# A nanobody interface with rubrerythrin

The target is a rubrerythrin family protein from Eubacteriales.

Target sequence, possibly a single domain: MDFDRAKFDAVWRRVMPETAEYSREQKAVRQMEIDEACRLRGFMDNEAQDALTYGMLAALCCGSTRQKLFRIAMDEQCHLKKLRAGYFILTGEMYMPPKACPLICDLPETLRRKYQDEKEGSAAYRNAAETTSVNELADTYPALAEDEARHLKIIGCVIENIL

Starting nanobody, numbered sequentially along the chain: QVQLVESGGGLVQAGGSLRLSCAASGSTFIFDAMGWYRQAPGKQRDFLAVIASGGSTDYADSVKGRFTISRDNAKNTAYLQMNSLKVEDTAVYYCAAFTFDEKLGEYWGQGTQVTVSS

Modelled complex:
């Protein structure tokens, strides 16, 4: 895959000039980019943690339930990779989310919580798609929102089979 | 080619102890989690214990307080210390290892027989 110097230079020119006086428009654009980078780090943190959580949930299960939960974990890792690429386009930096080993104290309660998280995540990605300044993310966010909605259905089935 | 090999199974009297080991070969990476499972004849495979690379653990209620999982990341090996064994613990015990980070992977051992006599 070829490195796109023009995209890289465009992202770099949007990263803060350190000493220049800025117009109101330039200050607003820079603040929007800072806000978008912060939101994107939040998405990447969530995706990285979710991959570990779904992997651990799968490890607590057997059979087709394990396979379904591992598929979700795989999707979350794919999401993280796509978001990381968008973050590099926006900022010129590689971001490595922090990871914490999840503690699964109550499998049904954890699944119920993840059901709500997937619903909220789908909505958050759709909102991000409408407000992003990065063309690649404008295509990425709707696809992630659809995946989160599909995960919601899968988790619903898993809850029914366990309960 | 990643392979997991369980050892330490065998025959033990009720109330006794066994220590199972699970050594990984063919891997240069540390697994994100390693776990122990068991299957008695005619039954589904059950989860027993899991340990993350960072050391956090979780246990099935049926073995909590009696079984202890540990791991040695340098050796890519997991251990299951089984104390106060009961006849009901008789099963084939399986080790599994998982990766969740850069690629999703699931690896299983061949199993080791544990038989608890009364």
């Amino acid at each position: 895959m070829d490195f796109d110097r023009a995209k890289f230079d465009a992202v770099w020119r949007r990263v803060m000039p350190e000493t220049a006086e800025y117009s109101r428009e330039q200050k607003a654009v820079r603040q929007m980019e800072i806000d978008e980078a912060c939101r994107l780090r939040g998405f990447m943190d969530n995706e990285a943690q979710d991959a570990l959580t779904y992997g651990m949930l799968a490890a607590l299960c057997c059979g087709s339930t394990r396979q379904k939960l591992f598929r979700i974990a795989m999707d979350e890792q794919c999401h993280l990779k796509k978001l990381r690429a968008g973050y590099f386009i926006l900022t010129g930096e590689m971001y490595m989310p922090p990871k914490a080993c999840p503690l699964i104290c109550d499998l049904p309660e954890t699944l119920r919580r993840k059901y709500q998280d997937e619903k909220e995540g789908s909505a958050a990605y759709r909102n991000a798609a409408e407000t992003t300044s990065v063309n690649e993310l404008a295509d990425t966010y709707p696809a992630l929102a659809e995946d989160e909605a599909r995960h919601l259905k899968i988790i619903g089935c898993v809850i029914e089979n366990i309960l | 080619q990643v392979q997991l090999v369980e050892s330490g199974g065998g025959l033990v009297q009720a109330g006794g102890s066994l220590r199972l080991s699970c050594a990984a070969s063919g891997s240069t990476f540390i697994f994100d989690a390693m776990g122990w499972y068991r299957q008695a004849p005619g039954k589904q495979r059950d989860f027993l214990a899991v340990i993350a690379s960072g050391g956090s653990t979780d246990y099935a209620d049926s073995v909590k307080g009696r079984f202890t999982i540990s791991r040695d990341n340098a050796k890519n090996t997991a251990y299951l210390q089984m104390n106060s064994l009961k006849v009901e613990d008789t099963a084939v015990y399986y080790c599994a290892a998982f990766t969740f980070d850069e690629k999703l992977g699931e690896y299983w051992g061949q199993g080791t027989q544990v038989t608890v006599s009364s």

All structures here were modeled, and every effect on binding is a prediction drawn from them rather than a measurement.

## CDR3 and its neighboring loops

The first design, Leu104Ile + Glu106Asp, ranked lower than the starting nanobody. In CDR3, Leu104 had rested on target Phe70 and Met74, while Glu106 touched Phe70 and formed a salt bridge with target Arg66. The variant could not be placed reliably. Aspartate's shorter reach or isoleucine's branching may have been responsible, and the start remained the working design.

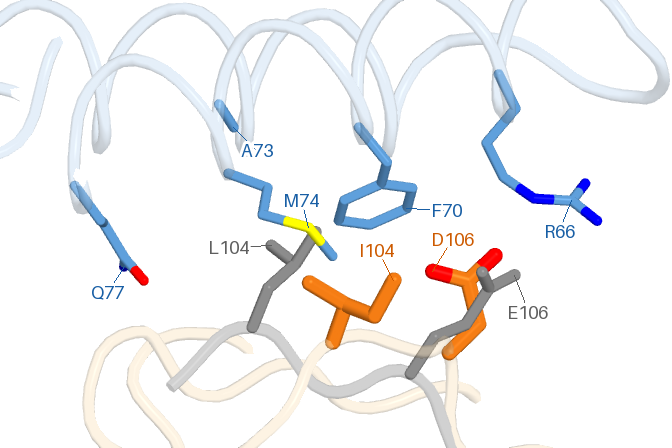
Leu104Ile + Glu106Asp overlaid on the earlier pose near target Arg66, Phe70 and Met74, with old side chains gray, new ones orange and target residues blue. Throughout, dashed lines are the polar contacts of just the one model drawn; only those that persist from model to model count as bonds in the text.

Ala33Lys, in CDR1, was expected to hurt binding. Alanine had only grazed target Met56, and lysine yielded no dependable model. A charge may be hard to accommodate beside that nonpolar side chain.

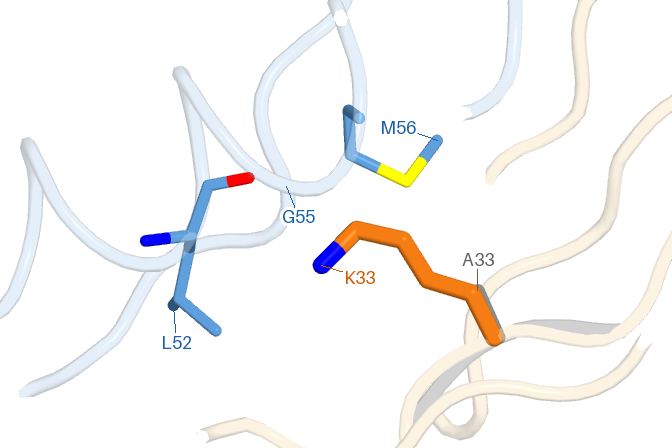
Ala33Lys overlaid on the earlier pose near target Leu52, Gly55 and Met56.

Predicted affinity was lower for Ser56Val + Asp101Arg. The binder's Ser56, in CDR2, had lain against target Cys101. Its Asp101, in CDR3, had made a backbone hydrogen bond to target Gln77 and a salt bridge with target Lys99. Reversing that charge could create repulsion, but the new pose was uncertain and valine may also have contributed.

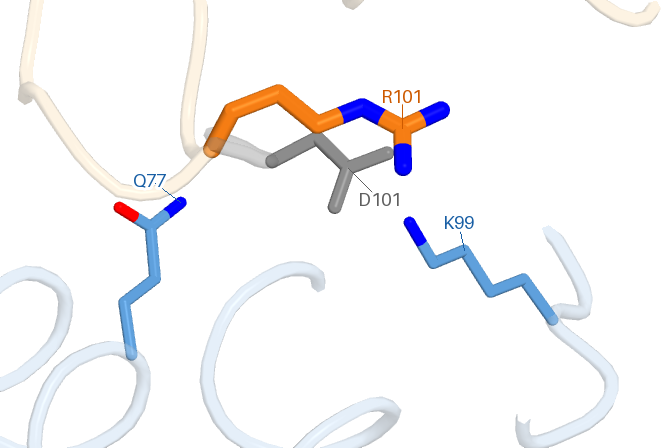
Asp101Arg overlaid on the earlier pose near target Gln77 and Lys99.

Phe100Asn + Leu104Tyr was inferior by the score. The binder's Phe100 had covered target Leu52, Gly55 and Phe70, a nonpolar patch that a small amide would probably fill poorly. No trustworthy complex emerged, and the effect of tyrosine replacing leucine beside target Met74 could not be separated out.

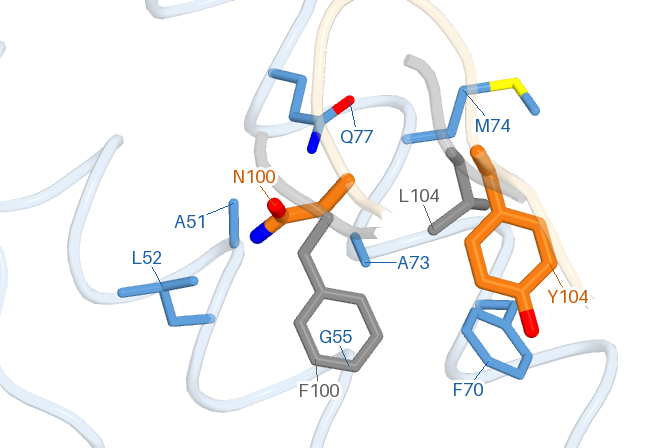
Phe100Asn + Leu104Tyr overlaid on the earlier pose near target Leu52, Gly55, Phe70 and Met74.

## CDR2 and the end of CDR3

Ser56Trp + Leu104Val ranked lower. It put a bulky ring where serine had met target Cys101 and shortened the side chain facing target Phe70 and Met74. Either change might have disturbed the fit, which the model left unresolved.

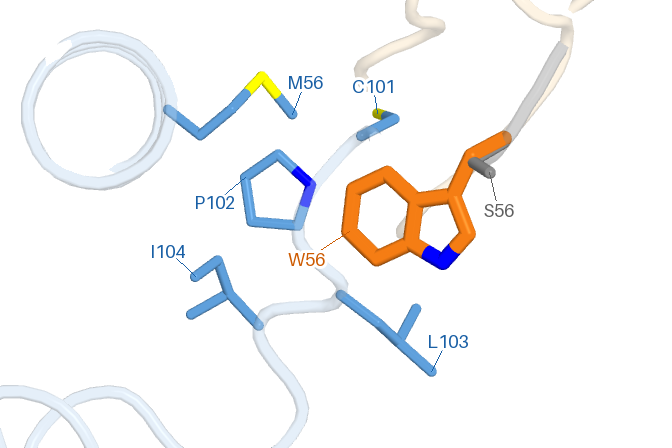
Ser56Trp overlaid on the earlier pose near target Cys101, Pro102 and Ile104.

With Val50Phe, predicted affinity was lower. This CDR2 valine had sat against target Met56, and its replacement gave no reliable pose. Both side chains are hydrophobic, so limited room was a plausible explanation.

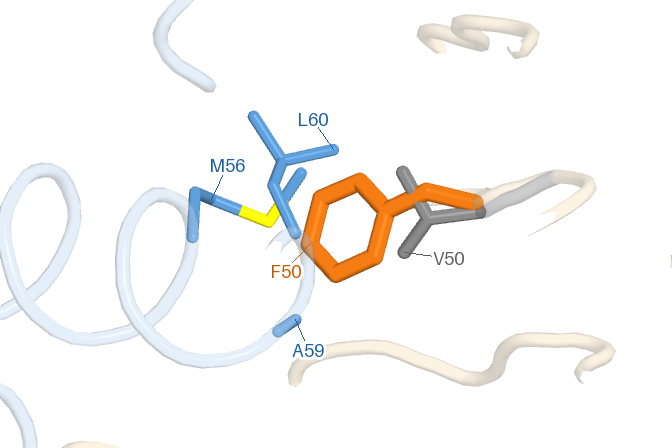
Val50Phe overlaid on the earlier pose near target Met56, Ala59 and Leu60.

Glu106Ser was expected to hurt. Serine lacks the charge to form a salt bridge with target Arg66, and probably the length to reach target Phe70. The variant's position was uncertain, but this lone substitution suggested that glutamate's contacts mattered.

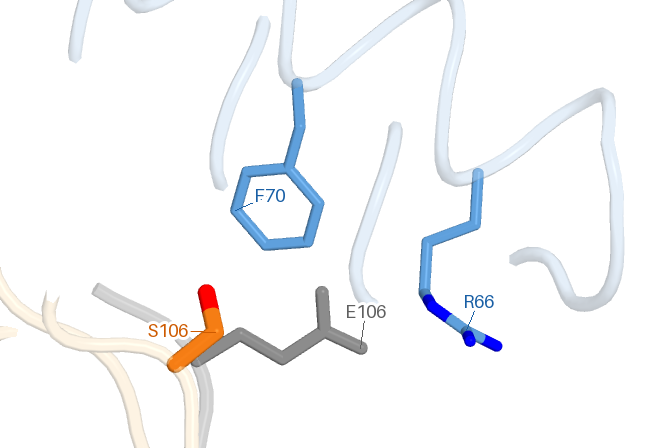
Glu106Ser overlaid on the earlier pose near target Arg66 and Phe70.

Gly54Asn + Leu104Ser ranked far higher and became the working design. In CDR2, glycine had made no lasting contact, whereas Asn54 brushed target Cys101 and Pro102. Ser104 kept leucine's contact with target Met74 but gave up Phe70. Elsewhere, the binder's Ala33 settled onto target Met56, Tyr37 reached target Cys62 and Ala52 met target Pro102, while Val50 left Met56. The gain may have reflected a better overall seating, and neither substitution could be credited alone.

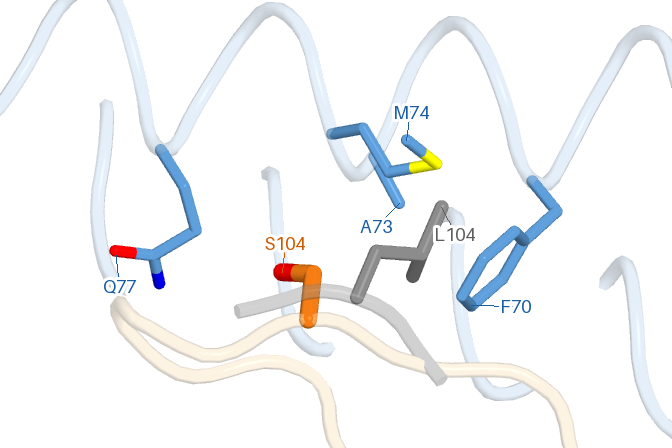
Leu104Ser near target Phe70, Ala73, Met74 and Gln77.

## Around target Met56

Ala33Met was far inferior by the score to this new working design. Methionine added target Gly55 to alanine's contact with Met56, but the binder shifted. Its Phe98 and Phe100 gained target Phe70 and Ala73, respectively, while its Tyr37 and Arg45 left target Cys62 and its Ala52 left target Pro102. These exchanges did not clearly explain so large a drop.

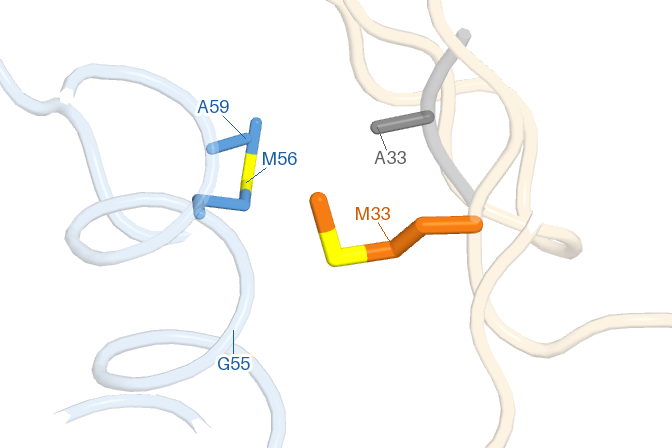
Ala33Met near target Gly55, Met56 and Ala59.

Val50Trp was expected to hurt greatly. Valine now only skimmed target Ala59, Leu60 and Ile104, yet tryptophan, like phenylalanine before it, produced no credible complex. Light contact apparently did not mean there was space for a ring.

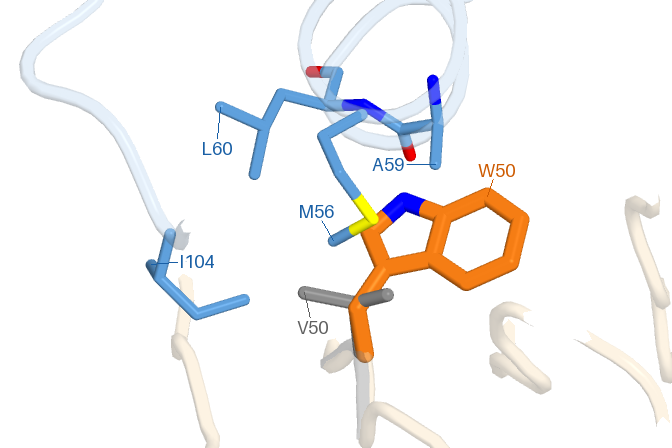
Val50Trp overlaid on the earlier pose near target Met56, Ala59, Leu60 and Ile104.

## CDR3 against the target helices

Phe100His + Ser104Trp ranked far lower. Phenylalanine had spanned target Leu52, Gly55, Met56 and Phe70; the more polar histidine retained only Leu52 and the backbone hydrogen bond to target Gln77. Trp104 left target Met74 and took up Leu52, Gly55 and Phe70. The binder moved, gaining some contacts elsewhere but losing the hydrogen bond from its Tyr37 to the backbone of target Ala59. Tryptophan seemed to occupy phenylalanine's patch at the expense of the wider fit.

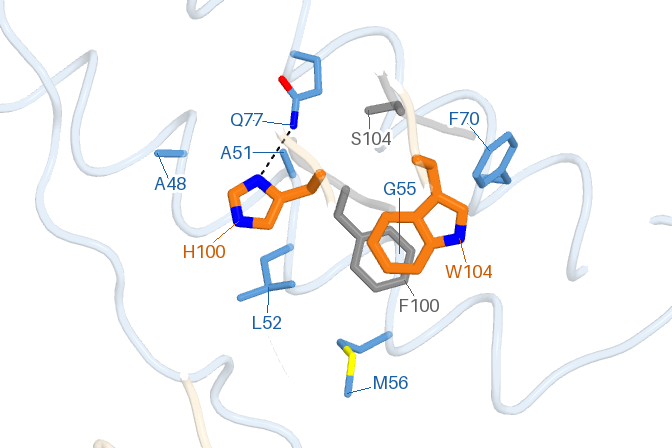
Phe100His + Ser104Trp near target Leu52, Gly55, Met56, Phe70 and Gln77.

Predicted affinity was much lower for Ser104Val + Glu106Asp, whose placement was unreliable. Serine had touched target Met74, and glutamate had paired with target Arg66. The result again hinted that charge without reach was insufficient at binder position 106, although aspartate was never tested alone.

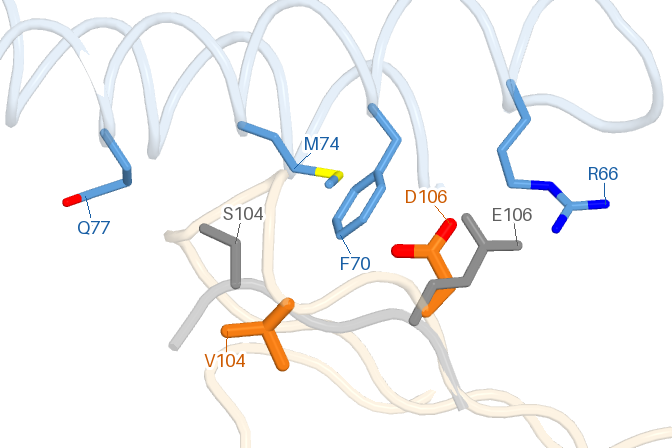
Ser104Val + Glu106Asp overlaid on the earlier pose near target Arg66, Phe70 and Met74.

Phe98Arg was far inferior by the score and gave no dependable pose. The ring had lain against target Ala59 and Arg66. Arginine probably sacrificed that packing while bringing like charges together.

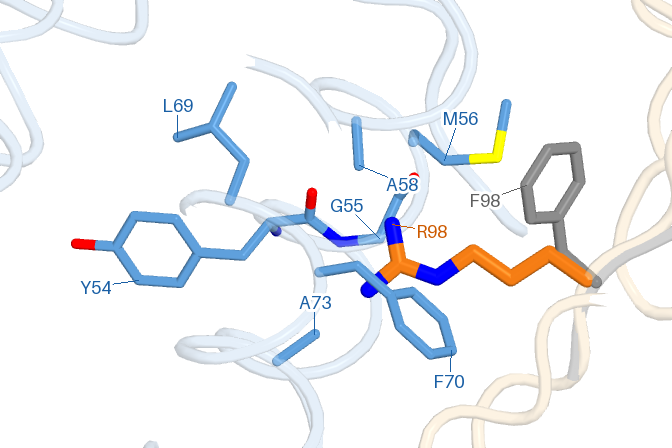
Phe98Arg overlaid on the earlier pose near target Tyr54, Gly55, Ala58 and Phe70.

Asn54Phe + Phe100Tyr ranked much lower. It introduced a ring where asparagine had brushed target Cys101 and Pro102, and a hydroxyl on the ring covering target Leu52, Gly55, Met56 and Phe70. Crowding or a buried polar group could have been the cost, but the uncertain model could not distinguish them.

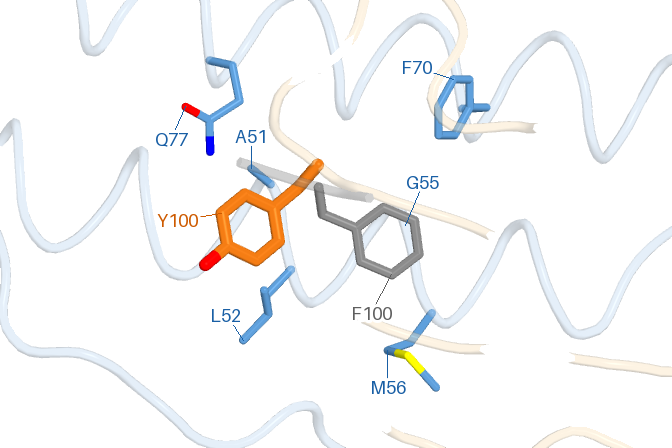
Phe100Tyr overlaid on the earlier pose near target Leu52, Gly55, Met56 and Phe70.

## CDR1 facing the Leu52 to Met56 stretch of the target

Ala33Leu was superior by the score and was carried forward. Leucine extended alanine's contact with target Met56 to Gly55. As the binder shifted, its Val50 met target Ala59, its Ala52 met target Leu52, and its Asn54 formed a backbone hydrogen bond with target Lys99. Contacts with target Cys62 and Pro102 were lost, as with methionine, which had also touched Gly55 and Met56. Leucine's more compact shape may have allowed a better seating, since its own contacts did not explain the difference.

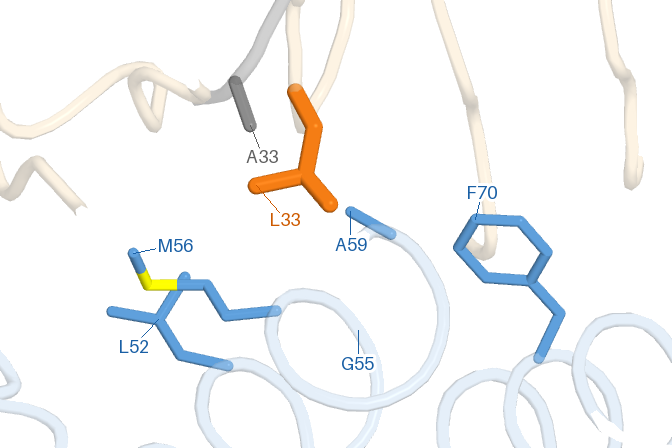
Ala33Leu near target Leu52, Gly55, Met56 and Ala59.

Predicted affinity was higher again with Leu33Phe, which became the working design. The ring kept target Gly55 and Met56 and added Leu52. The binder's Tyr37 gained a hydrogen bond to target Arg66, Val50 regained target Met56 and Phe98 reached target Met74. Meanwhile, its Ala52 left target Leu52 and its Phe100 left target Gly55 and Phe70. A broad, flat ring plausibly suited this helix surface, where glycine's lack of a side chain leaves room.

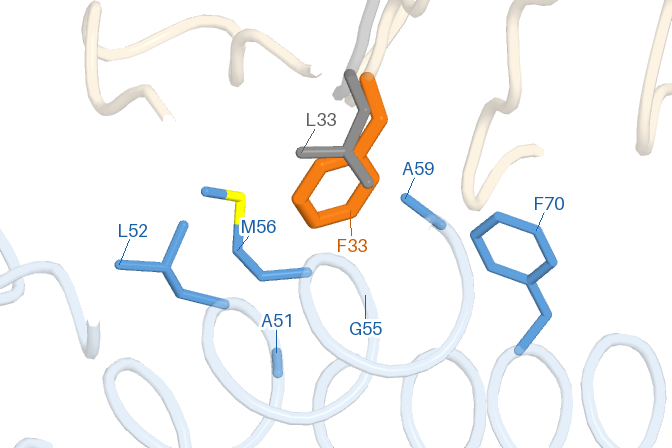
Leu33Phe near target Leu52, Gly55 and Met56.

Phe33Ala + Asp58Asn ranked lower and was not kept. Alanine lost target Leu52 and Gly55 and scarcely reached Met56. In CDR2, Asn58 rested on target Leu60, which aspartate had only grazed. The pose moved, and the binder's Asp32 gained a salt bridge with target Lys99, but its Tyr37 lost the hydrogen bond to target Arg66. Removing the ring was a likely cause, given the preceding designs, though asparagine's share was unknown.

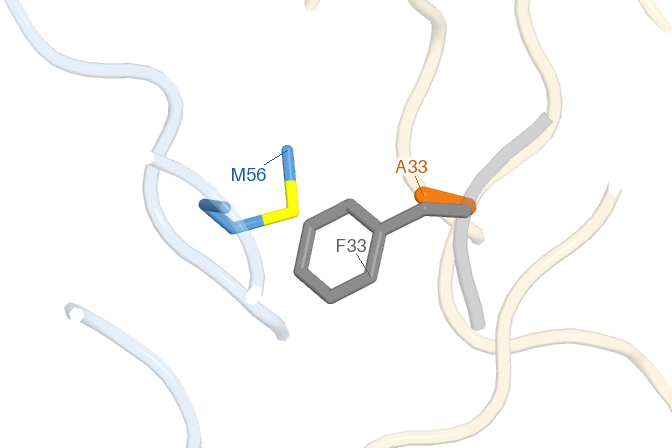
Phe33Ala near target Met56, with the earlier binder overlaid on the new pose.

## The interface as a whole

The best design carried Ala33Phe + Gly54Asn + Leu104Ser. It ranked far higher than the start, and its interface was modeled with confidence.

Final sequence: QVQLVESGGGLVQAGGSLRLSCAASGSTFIFDFMGWYRQAPGKQRDFLAVIASNGSTDYADSVKGRFTISRDNAKNTAYLQMNSLKVEDTAVYYCAAFTFDEKSGEYWGQGTQVTVSS

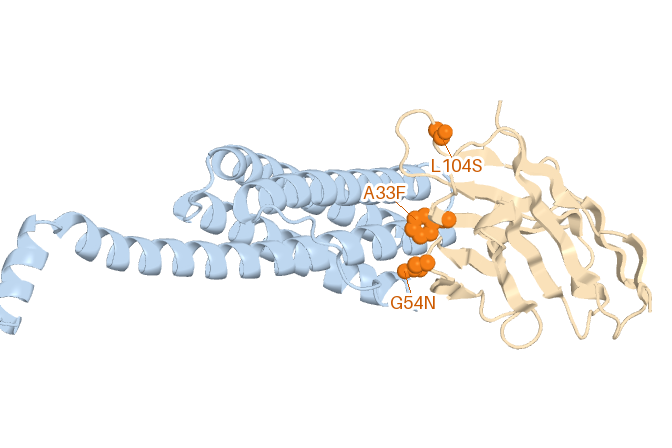
The final complex, with the target pale blue, the binder pale orange and the substituted side chains as orange spheres.

The predictions favored nonpolar packing across the target's helices. Binder position 33 did best with phenylalanine over target Leu52, Gly55 and Met56, followed by leucine. Position 50 favored a compact valine against target Met56 and Ala59. Phenylalanine was retained at 98, against target Phe70 and Met74, and at 100, against target Ala51, Ala73, Met74 and Gln77.

Polar contacts accompanied this core. Binder position 106 favored glutamate, long enough to pair with target Arg66, and Asn54 made a backbone hydrogen bond with target Lys99. Asn54 and the small Ser104 were supported only as a pair. The framework also contributed, though it was never varied: Tyr37 hydrogen-bonded to target Ala59 and Arg66, Phe47 lay on target Ala59 and Leu60, and Trp108 rested on Arg66.

The predictions argued against lysine or methionine at binder position 33, aromatic rings at 50, arginine at 98 and serine at 106. More tentatively, because they appeared only alongside other substitutions, they disfavored more polar replacements at 100, arginine at 101, aspartate at 106, and bulky or branched replacements at 54, 56 and 104.